# Tuning a nanobody against SdhE

A phenylalanine in a surface loop is the landmark of this site on the bacterial FAD assembly factor SdhE, flanked by helices that offer both charged and hydrophobic side chains. All structures and binding changes discussed here are computed, not measured in the lab.

Target sequence: MSAETIKIELNSDEALILFELLSRYSDTDELAIEDQAEQRVMWNLCCDLEKLLIEPFSNNYREMVVDARSRIRDSKE

Starting nanobody: QLQLVESGGGLVQAGGSMRLSCAASRNIKYFLMGWHRQAPGKQRELVAKILFENTNYADSVKGRFTISRDNTKNTVYLQMNSLKVEDTAVYYCAALDHRELEAYWGQGTQVTVSS

The predicted pose of the binder on its target:
Amino acid sequence: MSAETIKIELNSDEALILFELLSRYSDTDELAIEDQAEQRVMWNLCCDLEKLLIEPFSNNYREMVVDARSRIRDSKE
Amino acid sequence: QLQLVESGGGLVQAGGSMRLSCAASRNIKYFLMGWHRQAPGKQRELVAKILFENTNYADSVKGRFTISRDNTKNTVYLQMNSLKVEDTAVYYCAALDHRELEAYWGQGTQVTVSS
């Protein structure tokens, strides 16, 4: 059984850089890398998530991702 | 489209070593790459995976197997040391394409460990 919550630890530098990257995305609707440090944080986060996930080689991975998007996407209500 | 071709399998004595290779038809630098195995009558199981510089292993092979990659050859390796009869299986190379959300699999290579 996969955990209902996945936890990732960031050190304070990683958290500051990620906060500013995500804040810029929220303002611009573009997820563009402006500094190599942002790239490093994104790569580290990707590896941390991949390590904790069980889905990436599943035969139905596409469906799992589509279903997850459906559950997370905002409602128009 | 990504093609994966495994090689290096065969017969080996218990306690021995063997290196498997997985040649990819294009750049795999950003792919999640993995080795899986399937023994007769069992489900296919993950053995090792690599994403960027990060590696992860099944408990049954930790300390004995090492996954690595050579980006200049678009090749992923599985170095298998201290082999046991229980390691006998068909070994498959896999790659996850994040853009298409599809996994690509090789044809498999047989590894047989004799006592």
């Amino acid at each position: 059984m996969s955990a209902e919550t996945i936890k990732i630890e960031l050190n304070s530098d990683e958290a500051l850089i990620l906060f500013e990257l995500l804040s810029r995305y929220s303002d611009t609707d573009e997820l563009a890398i402006e500094d190599q440090a942002e790239q490093r944080v994104m790569w580290n986060l990707c590896c941390d998530l991949e390590k904790l996930l069980i889905e990436p080689f599943s035969n139905n991975y596409r469906e799992m991702v589509v279903d997850a998007r459906s559950r997370i996407r905002d409602s128009k209500e | 489209q990504l093609q994966l071709v495994e090689s290096g399998g065969g017969l080996v004595q218990a306690g021995g070593s063997m290196r498997l290779s997985c040649a990819a038809s294009r750049n795999i630098k950003y792919f999640l790459m993995g080795w899986h195995r399937q023994a007769p009558g069992k489900q296919r199981e993950l053995v090792a995976k690599i994403l960027f510089e990060n590696t992860n292993y099944a408990d049954s092979v930790k300390g004995r197997f090492t996954i690595s990659r050579d980006n200049t050859k678009n090749t992923v390796y599985l170095q298998m040391n201290s082999l046991k009869v229980e390691d006998t299986a068909v070994y498959y190379c896999a790659a996850l394409d994040h853009r298409e959300l599809e996994a690509y699999w090789g044809q498999g290579t047989q590894v047989t460990v004799s006592s």

Numbering runs sequentially along each chain rather than following an antibody scheme. Each variant is built on and compared with the baseline, the best design so far.

## CDR3 and CDR2 across the site

The Ala103 to Asn variant looks like a better binder than the starting design in the prediction. In CDR3, Ala103 only grazes target Phe57, whereas Asn rests against it and hydrogen-bonds to the backbone of target Phe57 and Ser58. Binder Leu101 also gains a backbone hydrogen bond with target Arg62. An amide seems well suited to the loop's exposed backbone, and the swap is kept.

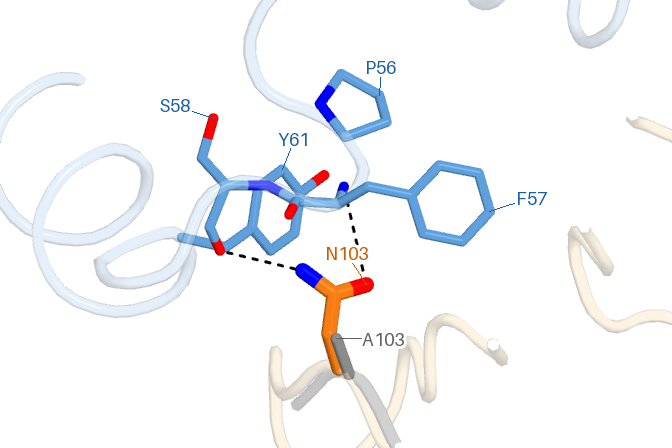
Ala103 to Asn beside target Pro56, Phe57, Ser58 and Tyr61, with the old side chain gray, the new one orange and target residues blue. Here and below, any dashes link polar atoms that lie close in one sampled model; the text goes by what most predictions agree on, which may be fewer bonds.

Against the baseline, the variant with Leu51 to Gly, Asn54 to Ser and Asn56 to Thr wins on predicted affinity. Gly51 gives up leucine's packing against the target helix, while Ser54 keeps contact with target Cys47, reaches Lys51 and hydrogen-bonds to Glu50. Thr56 stays peripheral. Binder Lys49 trades its salt bridge with target Glu50 for hydrogen bonds to the backbone of Glu50 and Leu53. A slimmer CDR2 may settle better on the helix, but the swaps share the credit, and all carry forward.

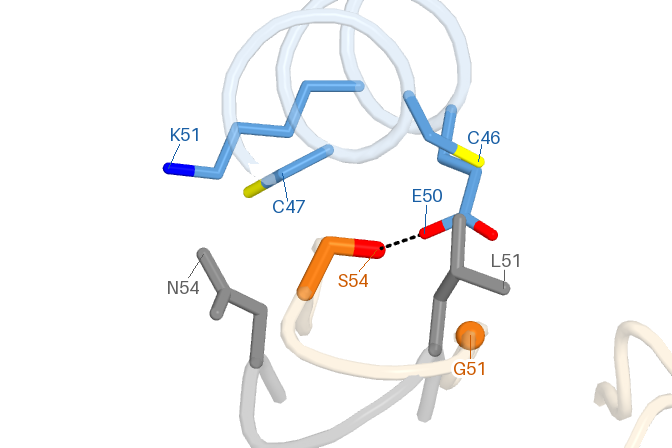
Asn54 to Ser and Leu51 to Gly beside target Cys46, Cys47, Glu50 and Lys51.

With Leu101 to Val, predicted affinity stays about where it was. Either side chain at this CDR3 position lies against target Tyr61, Arg62 and Val65, so a shorter hydrophobe apparently suffices. The baseline keeps Leu.

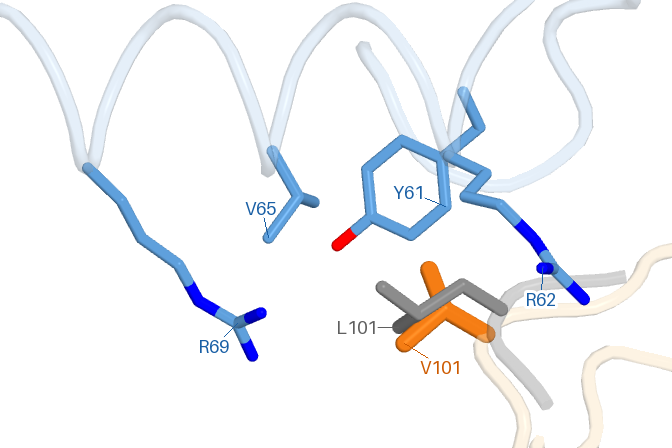
Leu101 to Val beside target Tyr61, Arg62, Val65 and Arg69.

Here's what Lys49 to Val with Glu53 to Asn does: it lowers modelled affinity. Val49 cannot make lysine's hydrogen bonds to the target backbone and hardly reaches target Phe57. Asn53 contacts target Trp43 but forfeits the salt bridge to Arg40. Either polar loss in CDR2 could be responsible, and both swaps are dropped.

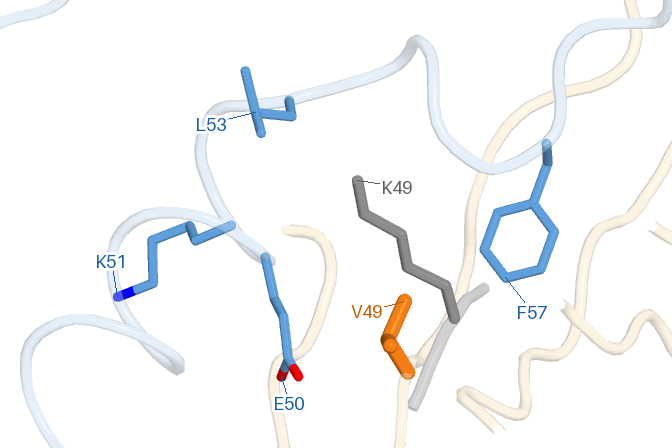
Lys49 to Val beside target Glu50, Lys51, Leu53 and Phe57.

## The pocket around target Phe57

Flag on Ala94 to Ile with Ala95 to Leu: little predicted change in affinity. At the base of CDR3, Ile94 meets target Phe57 as alanine does, and position 95 remains marginal. The added bulk seems tolerated but brings no new contact, so the baseline stands.

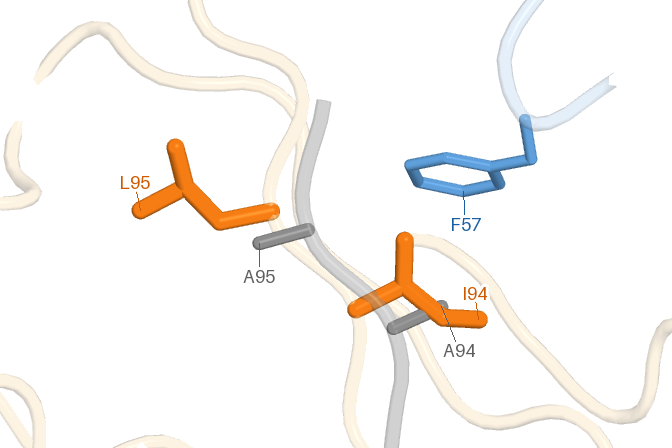
Ala94 to Ile and Ala95 to Leu beside target Phe57.

Applied to the baseline, Leu32 to Asn with Ala95 to Val is predicted to disfavor binding. Leu32 in CDR1 nestles against target Glu50, Pro56 and Phe57, and the polar Asn gives up most of that contact. Binder Leu46 and Leu96 also lose the Phe57 ring. Since Val95 remains marginal, position 32 is the likelier cause. Neither swap is kept.

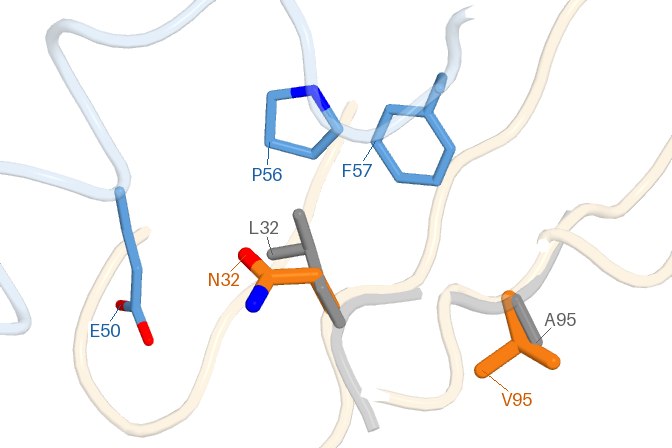
Leu32 to Asn and Ala95 to Val beside target Glu50, Pro56 and Phe57.

The Asn103 to Asp variant looks like a worse binder than the baseline in the model. The hydrogen bonds to the backbone of target Phe57 and Ser58 disappear, along with close packing against Phe57. Asp has nearly the same shape but cannot donate a hydrogen bond from its side chain, which suggests the loop wants a neutral donor. Asn stays.

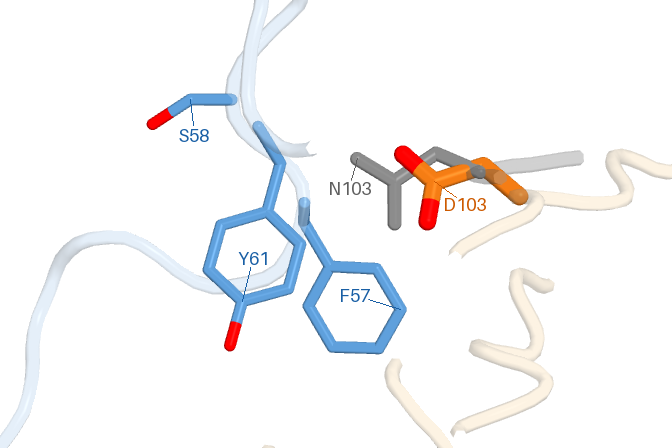
Asn103 to Asp beside target Phe57, Ser58 and Tyr61.

## Between the target loop and its flanking helices

Against the baseline, the variant with Phe52 to Tyr, Ser54 to Leu and Asn103 to Ala loses heavily on predicted affinity. The model finds no reliable placement, so new contacts cannot be read. The swaps remove the side chains that hydrogen-bond to target Glu50 and the Phe57 loop and alter the ring facing target Trp43, any of which could contribute. All are dropped.

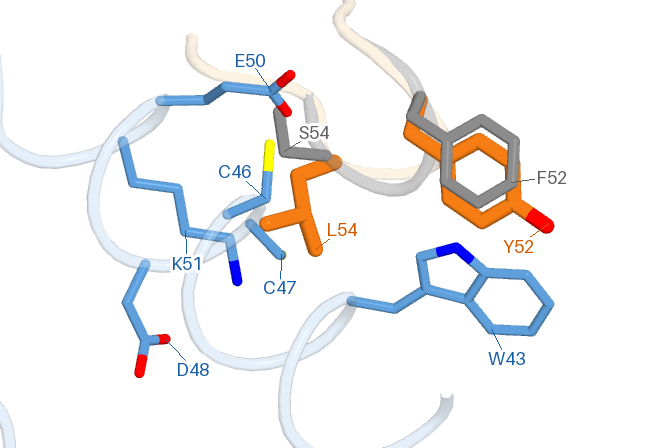
Ser54 to Leu and Phe52 to Tyr, laid onto the earlier design's pose, beside target Trp43, Cys47, Glu50 and Lys51.

With Ala94 to Phe and Glu102 to Gln, predicted affinity falls sharply, and the binding geometry is again uncertain. A ring at binder position 94 may crowd target Phe57, while Gln removes the charge behind the salt bridge to target Arg62. These effects cannot be separated, and the baseline stands.

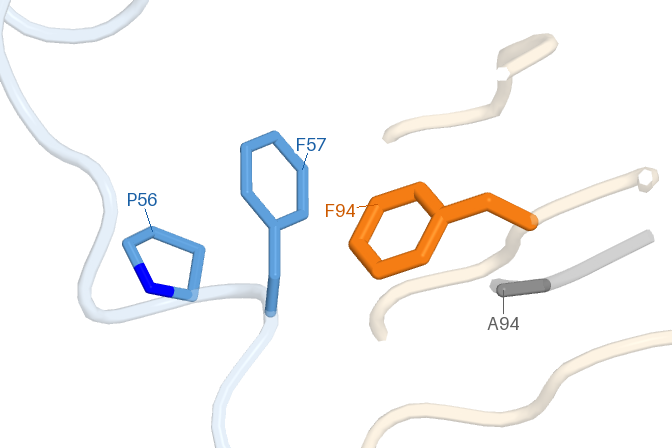
Ala94 to Phe beside target Pro56 and Phe57.

Here's what Leu32 to Val, Lys49 to Asn and Gly51 to Asn do together: they greatly lower computed affinity. Val32 loses the target loop, Asn49 loses the hydrogen bonds to the target backbone, and Asn51 finds no stable partner. The binder appears to shift, leaving target Trp43 and Arg40 while its Asp59 pairs with target Lys51. None is kept.

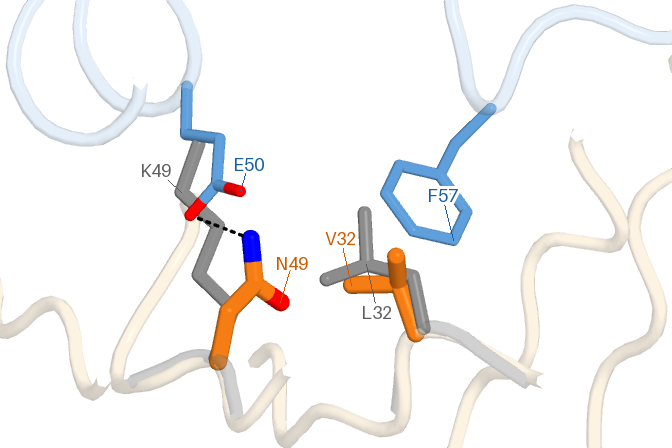
Lys49 to Asn and Leu32 to Val beside target Glu50 and Phe57, with the old binder laid onto the new pose.

Flag on Phe52 to Arg with Ala94 to Val: a predicted affinity gain. Arg52 still lies against target Trp43, though a backbone hydrogen bond to target Glu50 goes, and Val94 still meets target Phe57. A cation-pi interaction with the tryptophan or a snugger pocket could help, but the contacts do not settle it. Both swaps join the baseline.

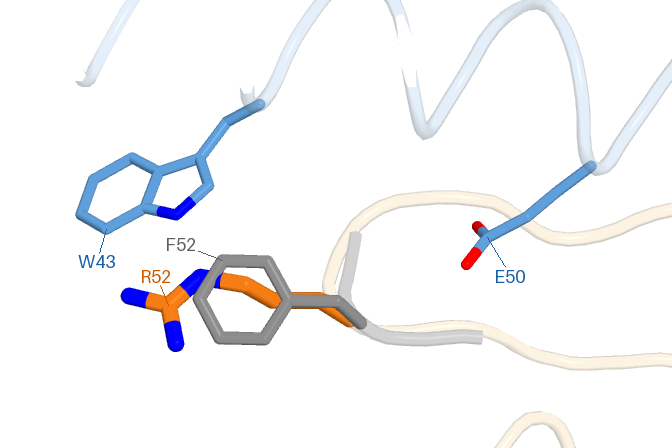
Phe52 to Arg beside target Trp43 and Glu50.

Applied to that baseline, Ala95 to Val with Arg99 to Tyr is predicted to favor binding. Val95 only brushes target Phe57, and binder position 99 has no consistent target contact before or after. The contacts do not explain the gain, though an effect on CDR3 shape is conceivable. Both carry forward.

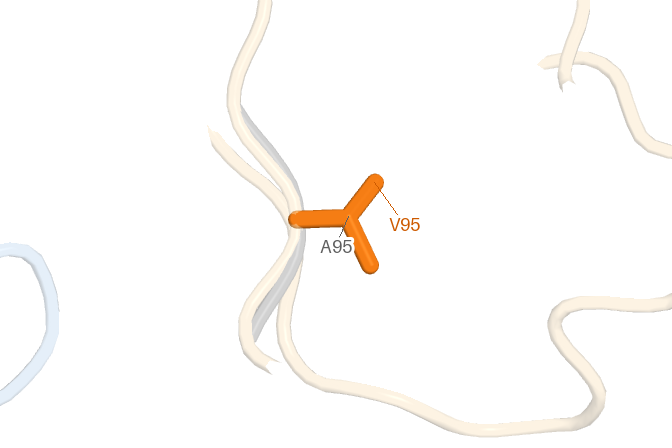
Ala95 to Val, with no target residue close enough to draw.

The Leu32 to Arg variant looks like a far worse binder in the prediction. Arg reaches the same target residues, Glu50, Pro56 and Phe57, although binder Leu46 loses Phe57. Such a small contact change hardly explains the drop. Burying a charge beside proline and phenylalanine is a plausible cost, even with a glutamate nearby. Leu stays.

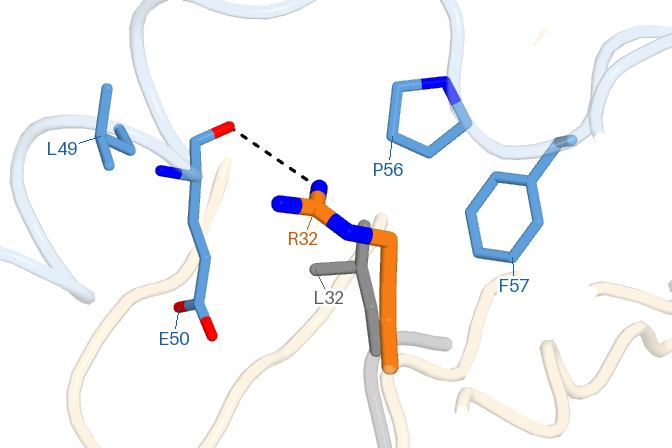
Leu32 to Arg beside target Leu49, Glu50, Pro56 and Phe57.

## CDR2 and the base of CDR3

Against the baseline, the variant with Arg52 to Phe, Ser54 to Asn and Asn103 to Ala loses by a wide margin on predicted affinity. Phe52 retains target Trp43, and Asn54 matches serine's contacts, including the hydrogen bond to target Glu50. Ala103 loses the bond to the backbone of target Ser58, a likely contributor given the earlier single swaps there. These reversions are discarded.

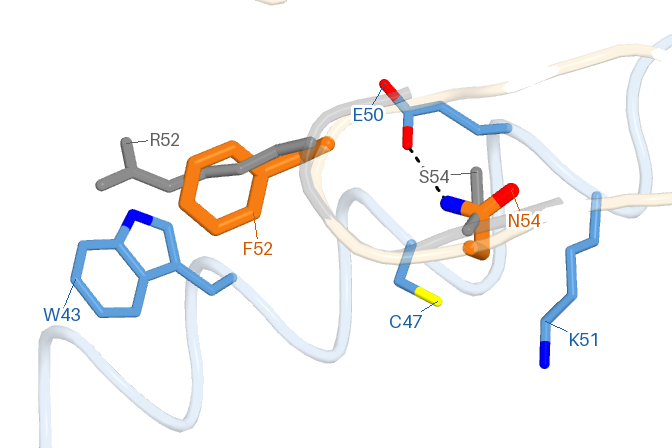
Ser54 to Asn and Arg52 to Phe beside target Trp43, Cys47, Glu50 and Lys51.

With Arg52 to Phe, Val94 to Ala and Asn103 to Ala, expected affinity falls. Each position keeps its aromatic partner on the target, but the hydrogen bond to target Ser58 goes, and binder Leu46 and Leu96 come off target Phe57. The pocket probably loosens, and the baseline stands.

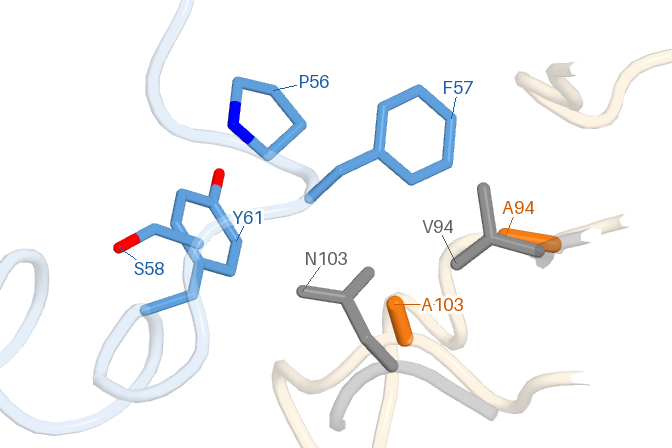
Asn103 to Ala and Val94 to Ala beside target Pro56, Phe57, Ser58 and Tyr61.

Here's what Gly51 to Lys with Thr55 to Ile does: it lowers predicted affinity. The new lysine reaches target Cys46 and Glu50, while Ile55 has no lasting contact. Binder Lys49 regains its salt bridge with target Glu50 but loses the backbone of target Leu53. This resembles the starting arrangement, suggesting that bulk at position 51 changes how CDR2 sits. Both swaps are dropped.

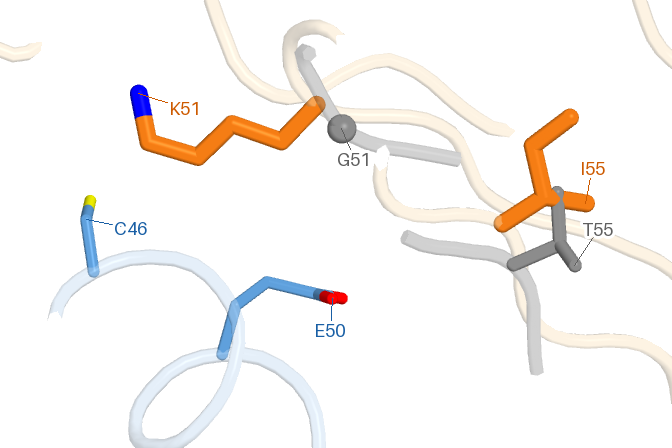
Gly51 to Lys and Thr55 to Ile beside target Cys46 and Glu50.

Flag on Thr56 to Asp: essentially a no-op for predicted affinity. Both residues merely skim target Lys51, and no salt bridge forms despite the opposite charges. Thr stays.

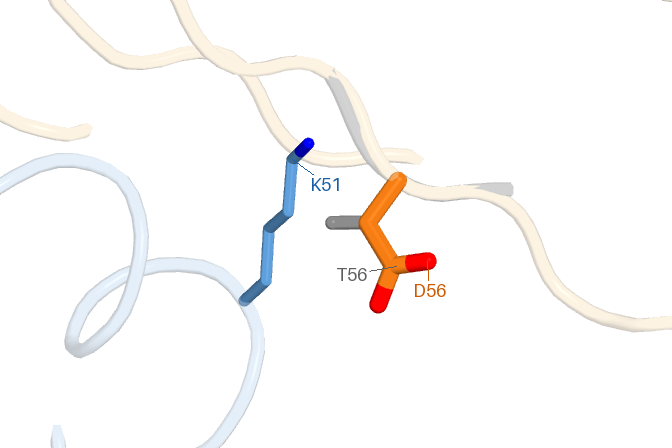
Thr56 to Asp beside target Lys51.

Applied to the baseline, Gly51 to Asn, Val95 to Met and Asn103 to Trp strongly disfavor binding in the model. No trustworthy pose emerges. Trp may be too large for the spot where Asn103 bonds to the target loop, and Asn51 may crowd the helix, but both are inferences. None is kept.

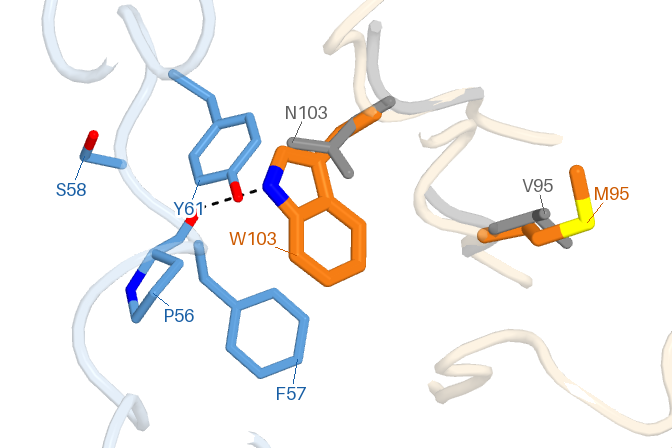
Asn103 to Trp and Val95 to Met beside target Pro56, Phe57, Ser58 and Tyr61.

## The whole interface

The best design overall carries Leu51 to Gly, Phe52 to Arg, Asn54 to Ser, Asn56 to Thr, Ala94 to Val, Ala95 to Val, Arg99 to Tyr and Ala103 to Asn. It is predicted to bind far better than the start, with a confidently modelled interface.

Final sequence: QLQLVESGGGLVQAGGSMRLSCAASRNIKYFLMGWHRQAPGKQRELVAKIGRESTTYADSVKGRFTISRDNTKNTVYLQMNSLKVEDTAVYYCVVLDHYELENYWGQGTQVTVSS

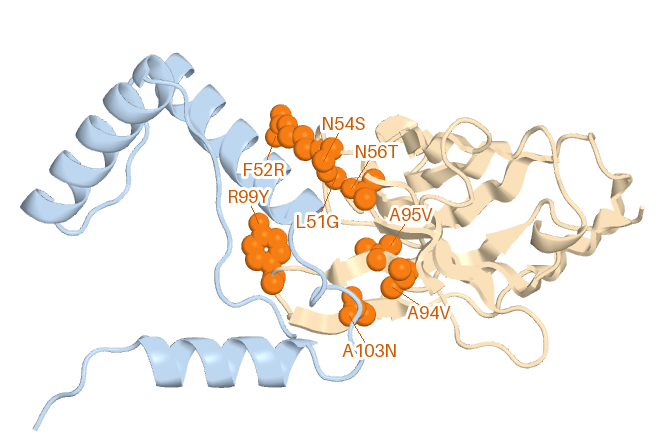
The final complex, with the target pale blue, the binder pale orange and side chains that differ from the start as orange spheres.

The predictions favor a largely hydrophobic pocket around target Phe57, built from binder Leu32, His36, Leu46, Val94 and Leu96, with Asn103 hydrogen-bonding to the loop backbone. Single swaps give the clearest support for leucine at 32 and a neutral amide at 103.

Along the helices, the favored binder has Lys49 reaching the target backbone, a glycine at 51, Arg52 against target Trp43, Glu53 paired with target Arg40 and Ser54 bonded to target Glu50. It also pairs Glu102 with target Arg62. Those preferences rest on combined swaps and are less certain, while position 101 accepts either Leu or Val.

The predictions argue against Arg at binder position 32 and Asp or Ala at 103. More tentatively, they disfavor shortening Lys49, enlarging Gly51, neutralizing Glu53 or Glu102, and placing large aromatics at 94 or 103.